Mutating a minibinder against a GntR family regulator

The target was a GntR family transcriptional regulator from Streptomycetaceae, possibly just one domain of it: MLAKQGRGYFVRDQEPPRPLVRLAGTTGPDTTGLAEQGVTPSWRSQSTTEAASPQIAERLGIAPEDPVMHTSYVYLVDGEPGYLAESWEPMAVTGQALIVLPEAGPYSGIGIAARMARIGIEVGEPVEQVSARNLTRAEAQALALLPGVPALAIRRTHYDQATGRPVETADLVLPGERWATRYGRPPGA

The starting design was an 85-residue minibinder: SIFKYLSSSSKIRLYRPEDGEQVLILEYEDKDGETRYLVFYNEDGKFKADSLRDEDGNIIQKYDPDEITLTIEEIKLLIVWIVSQ

Modelled complex:
Amino acid sequence: MLAKQGRGYFVRDQEPPRPLVRLAGTTGPDTTGLAEQGVTPSWRSQSTTEAASPQIAERLGIAPEDPVMHTSYVYLVDGEPGYLAESWEPMAVTGQALIVLPEAGPYSGIGIAARMARIGIEVGEPVEQVSARNLTRAEAQALALLPGVPALAIRRTHYDQATGRPVETADLVLPGERWATRYGRPPGA
Amino acid sequence: SIFKYLSSSSKIRLYRPEDGEQVLILEYEDKDGETRYLVFYNEDGKFKADSLRDEDGNIIQKYDPDEITLTIEEIKLLIVWIVSQ
């Protein structure tokens, strides 16, 4: 930005980030509230089994290399990449059940709480840890953004309410120029 | 059947596109050690085999839609078998 001859520079205002409502419900993929904002949410995903990394194993309370179902998501807003998620579910929880593939057939789009309810597991509100970091090169490419763009990183874990066992852990990446997280509701809303 | 070649190194991948049918890909090694991808599309709640492909994605064989099908239950059983090896 450069001023010359005493002239100021006009800096275009950026559009404010959209709110992504957290902990507001248990329905569907993590797109709650977007339709109310006139946004057409969608996603693409890839699910596969893999051996748990030491970090994922610790988060899930399982042994390293124990099998997990890993699902990667690209959430789209009006057909454009909006934010990313990775989710890991231990096969010890879901492997004997029809819900083992999160986005397969009739289970597509119903979300973790509804899927777990199909096998008698009640999950509550997840535990979320929110931090800031820059997008990695791969994340920026997937989001059609430059590397180094700041993002909110959310580490989320769902627990079986009856046993306290982790049943799913996830990493969400929200570009800060696109998203703000919102917690709570105004009274009477 | 083609499922007799599955081993612990096999993988099942499910792709859900934003605007198309779900795709299930079964990756395995055939008896000669060659990597193969068996591709299924979801039609009316069943995954129907479309093609067998080599590691470069070239079609080796096409299937008629009802020739090989997988229900969600059968996919679950395959996943359980693969991870239990």

The site had two parts. Along an exposed target strand, the binder's first strand made backbone hydrogen bonds, joining binder Ile12, Leu14 and Arg16 to target Thr48, Ser47 and Ser45, respectively. Beside this, the binder's helix laid Ile72, Glu73, Lys76, Ile79 and Val83 across a largely hydrophobic patch that included target Met69, Met91, Leu98, Val100 and Leu101.

Nothing was measured in a lab: the structures and the effects of mutations were all computed. Each variant was built on the best design so far, called the template.

The first variant, I72S, left predicted affinity about the same. Binder Ile72 had rested on target Leu98 and Ala104, whereas the small, polar serine only grazed Leu98. This suggested that the helix did not depend on a hydrophobic side chain here. The starting design remained the template.

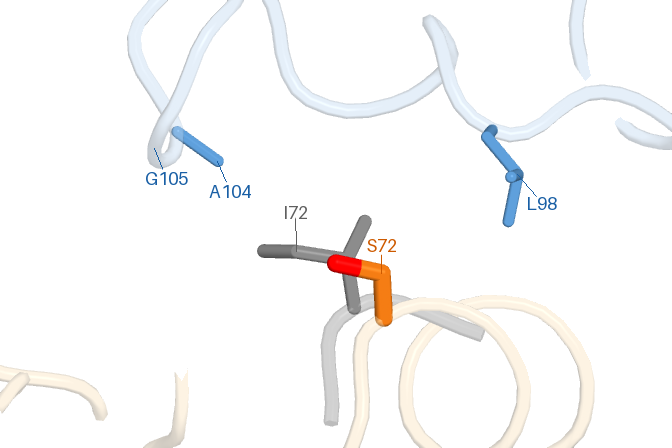
I72S near target Leu98, Ala104 and Gly105, with the old side chain in gray, the new one in orange and target residues in blue. Here and below, any dashes link polar atoms that lie close in one sampled model; the text goes by what most predictions agree on, which may be fewer bonds.

I12T, in the binder's first strand, brought a large predicted loss. Ile12 had bonded to target Thr48 through its backbone, which threonine could also have done, yet the variant could not be placed on the target with confidence. Both residues are branched at the beta carbon, so isoleucine's greater hydrophobicity may have helped hold the strand in position.

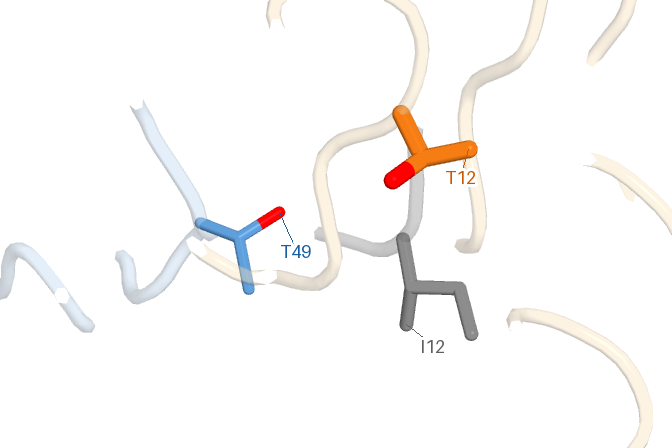
I12T beside target Thr49, with the variant laid onto the template's pose.

With K76S, predicted affinity rose sharply. The long lysine on the binder's helix had lain across target Gln96, Ala97, Leu98 and Val100. Serine sat against Leu98 and hydrogen-bonded to its backbone, while binder Leu77 reached target Leu98 and binder Val80 reached target Gly95. A shorter side chain probably let the helix settle closer. This variant became the template.

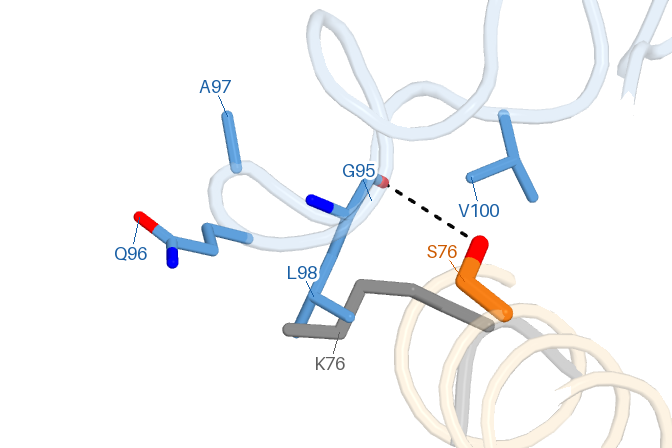
K76S with target Gly95, Gln96, Ala97, Leu98 and Val100.

E73Y made no appreciable difference to predicted affinity and was not kept. Glutamate and tyrosine both leaned on target Leu98 from the binder's helix. The binder's strand gained backbone bonding to target Thr49 while its helix lost some packing elsewhere, and the aromatic ring offered no evident net benefit.

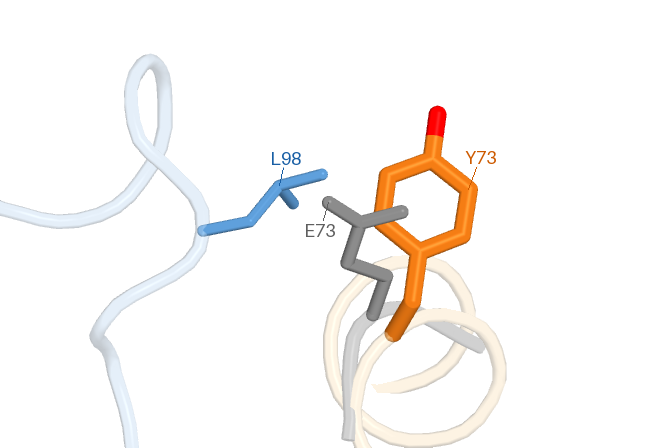
E73Y next to target Leu98.

Predicted affinity also held steady with R16Q. Binder Arg16 had packed against target Trp43 and hydrogen-bonded to its backbone and to target Ser108. Glutamine retained only the backbone pairing with target Ser45, so arginine's extra contacts appeared dispensable, at least with another polar residue in its place. The template kept arginine.

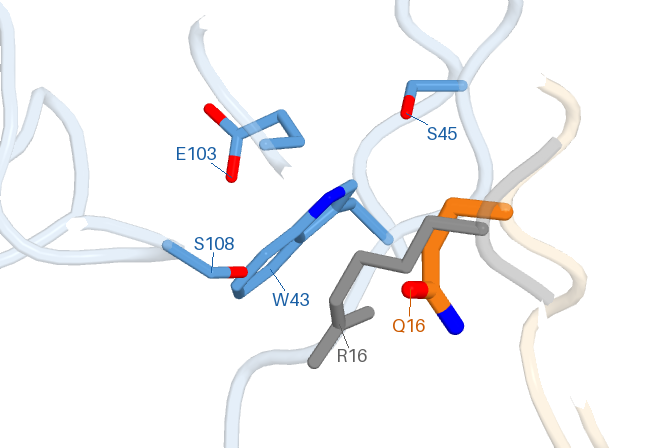
R16Q with target Trp43, Ser45, Glu103 and Ser108.

K11V caused a large predicted loss. Lys11, on the binder's first strand, had only brushed target Thr48 and Thr49, but with valine there was no reliable placement of the binder. Valine generally suits strands, and the lysine's sparse contacts did not explain the result.

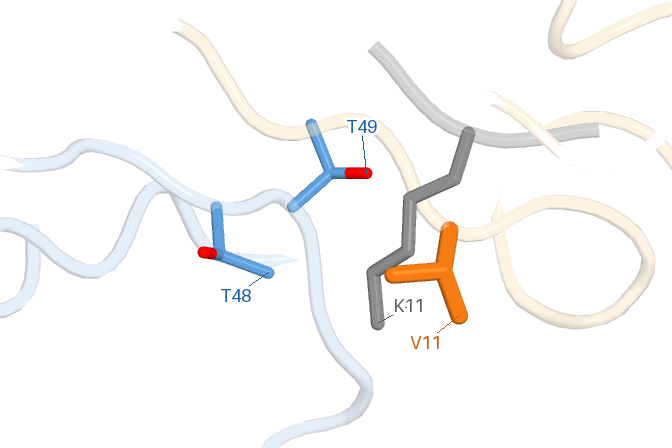
K11V beside target Thr48 and Thr49.

For Y15A + S76L, predicted affinity fell steeply. On the binder's strand, alanine gave up most of the tyrosine's contact with target Gln46. On the helix, leucine touched target Leu98 and Leu101 but lacked serine's hydrogen bond, and binder Ile79 came away from target Met69 and Met91. Renewed bulk at position 76 may have lifted the helix, although neither mutation was tested alone.

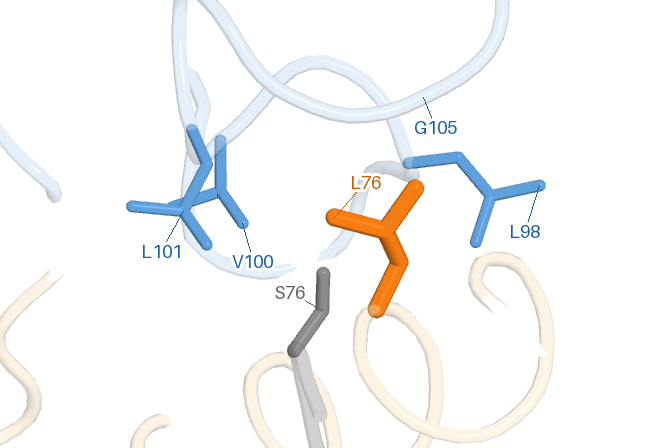
S76L with target Leu98, Val100, Leu101 and Gly105.

Q22V was neutral in the prediction and was set aside. From a binder loop, Gln22 had hydrogen-bonded to the backbone of target Glu103 and Gly105. Valine, with no polar side-chain atoms, made no lasting contact, implying that these bonds added little. Water can often satisfy such exposed groups equally well.

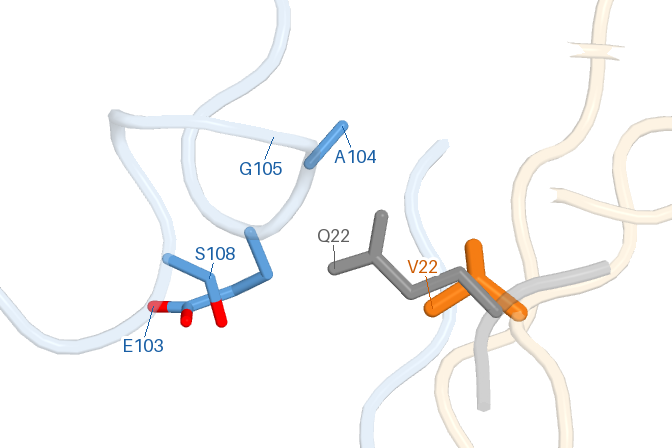
Q22V near target Glu103, Ala104, Gly105 and Ser108.

K11Q produced a large predicted loss. Glutamine actually engaged the target more than lysine had, lying against Thr48 and bonding to the Thr49 backbone, though binder Leu77 and Val83 lost some packing. Since hydrophobic and polar replacements both fared badly, lysine's positive charge or length may have mattered, even with no salt bridge in view.

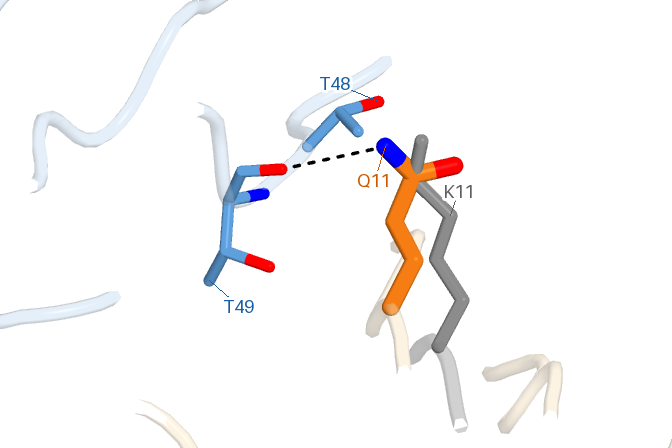
K11Q beside target Thr48 and Thr49.

K11Q + E18D likewise sent predicted affinity far down. Binder Glu18 had reached from a loop to target Leu76, and aspartate offered the same charge on a shorter arm. The modelled complex was too uncertain to read contacts from. K11Q alone had already been very costly, so the effect of E18D remained unknown.

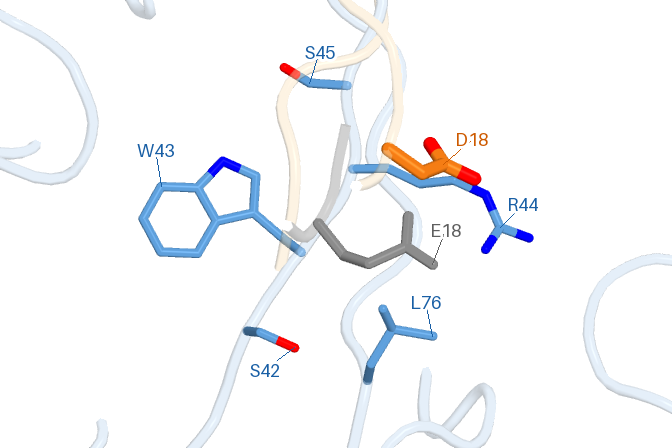
E18D with target Ser42, Trp43, Arg44, Ser45 and Leu76, with the variant laid onto the template's pose.

L14I scarcely moved predicted affinity, and the template stayed as it was. Isoleucine preserved the binder's backbone pairing with target Ser47 and its packing against target Leu101, but no longer met Ala104. Either hydrophobic shape seemed adequate at this strand position.

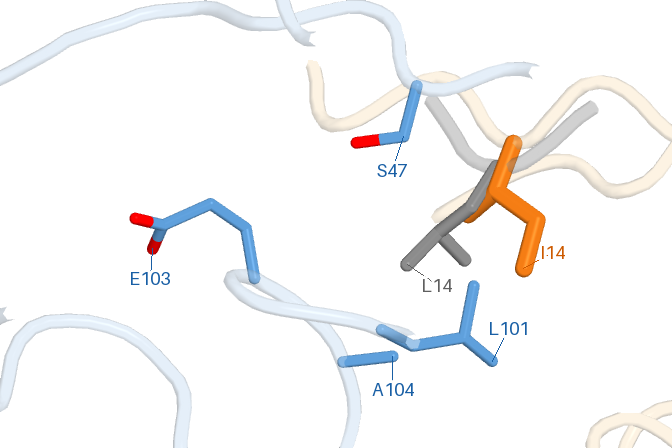
L14I with target Ser47, Leu101, Glu103 and Ala104.

A large predicted loss followed I72R + L77V, both on the binder's helix. Where Ile72 had touched target Ala104, arginine extended to Pro106 and Tyr107. The shorter Val77 lost leucine's hold on target Leu98. Either a bulky charge beside the hydrophobic patch or the missing packing could have been responsible.

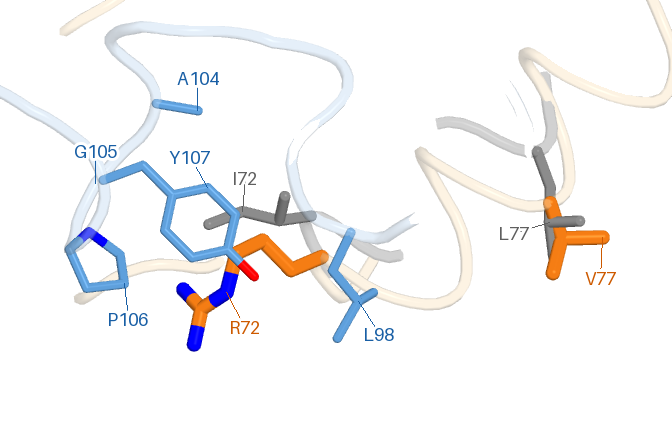
I72R + L77V with target Leu98, Ala104, Gly105, Pro106 and Tyr107.

R13L + R16Y lowered predicted affinity. On the binder's strand, Leu13 packed against target Gln46, which arginine had only skimmed, while binder Tyr15 lost that contact. Tyr16 kept most of arginine's partners and added target Glu103, but dropped the bond to the Trp43 backbone. Binder Ile79 also parted from target Met69 and Met91. Both mutations removed positive charge, and their effects could not be separated.

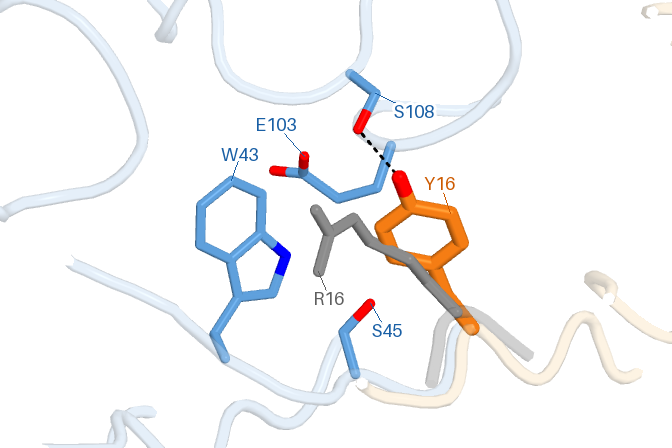
R16Y with target Trp43, Ser45, Glu103 and Ser108.

Y15V + W81E gave a predicted gain. Binder Val15 met target Gln46 as tyrosine had, and helix position 81 had no persistent target contact before or after. Binder Ile12 switched its backbone bonding from target Thr48 to Thr49, but bonding to Thr49 had also appeared in neutral and losing variants. Valine may have steadied the strand, or glutamate may have suited an exposed helix face; the contacts did not settle it. Both mutations joined K76S in the template.

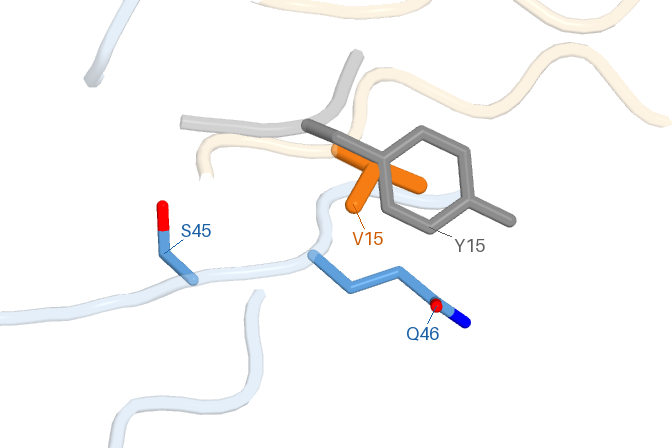
Y15V beside target Ser45 and Gln46.

On this template, R16L led to a predicted loss. Leucine kept the binder's packing against target Trp43 and its backbone pairing with Ser45, but could not hydrogen-bond to the Trp43 backbone. Glutamine had lost that bond without penalty on the earlier template, so a preference for a polar side chain fitted better than a need for that particular bond.

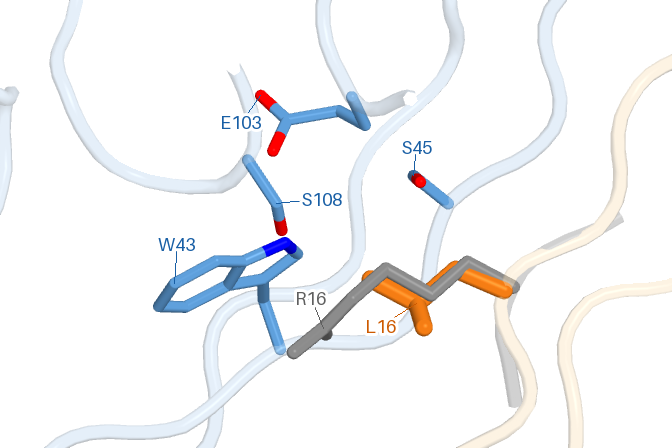
R16L with target Trp43, Ser45, Glu103 and Ser108.

Predicted affinity also fell with R16L + N42Y. Binder Leu16 behaved as before. Tyr42, on the binder's third strand, reached target Gly105, where asparagine had made no stable contact, and binder Gln22 gained packing against target Ala104. These additions apparently did not make up for the leucine, and the variant was dropped.

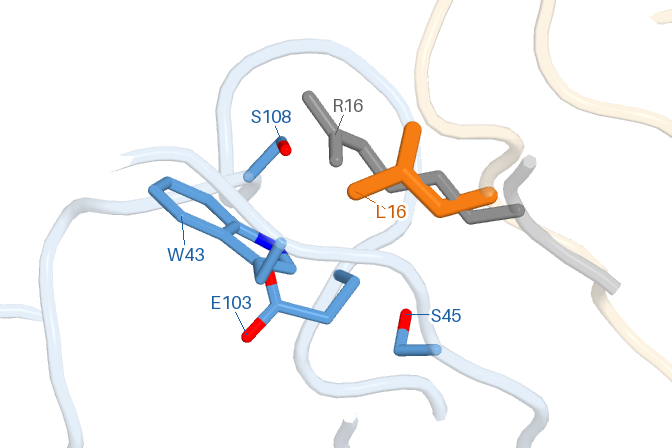
R16L in the paired variant, with target Trp43, Ser45, Glu103 and Ser108.

The best design overall carried Y15V + K76S + W81E, a large predicted gain over the start with a confidently modelled interface: SIFKYLSSSSKIRLVRPEDGEQVLILEYEDKDGETRYLVFYNEDGKFKADSLRDEDGNIIQKYDPDEITLTIEEISLLIVEIVSQ

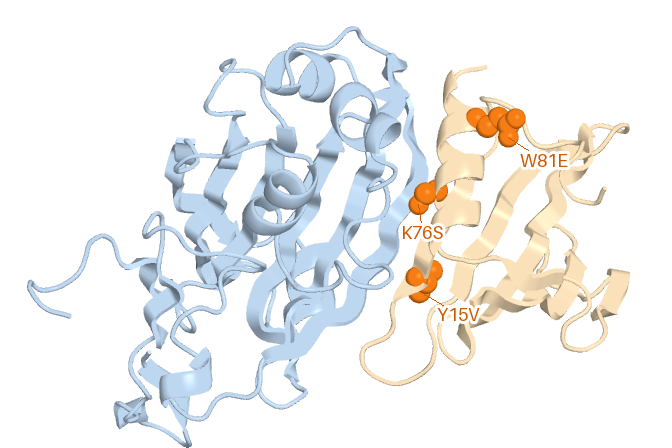
The final complex, with the target in pale blue, the binder in pale orange and side chains that differ from the start as orange spheres.

Against this target, the predictions favored a binder strand paired through the backbones of positions 12, 14 and 16 with target Thr49, Ser47 and Ser45. That strand did best with lysine at 11, isoleucine at 12, leucine or isoleucine at 14, and a long polar residue, arginine or glutamine, at 16. Valine at 15 and glutamate at helix position 81 were favored as a pair.

On the binder's helix, the clearest preference was for a small residue, serine, at 76 against target Leu98. Around it, hydrophobic Leu77, Ile79, Val80 and Val83 covered the target's patch, although the last three were never varied. Binder positions 22 and 73 tolerated the replacements tried, and 72 accepted serine. The predictions argued against replacing Lys11, or placing threonine at 12 or leucine at 16, and against a long side chain at 76. Arginine at 72 with valine at 77 was also disfavored, as was leucine at 13 with tyrosine at 16.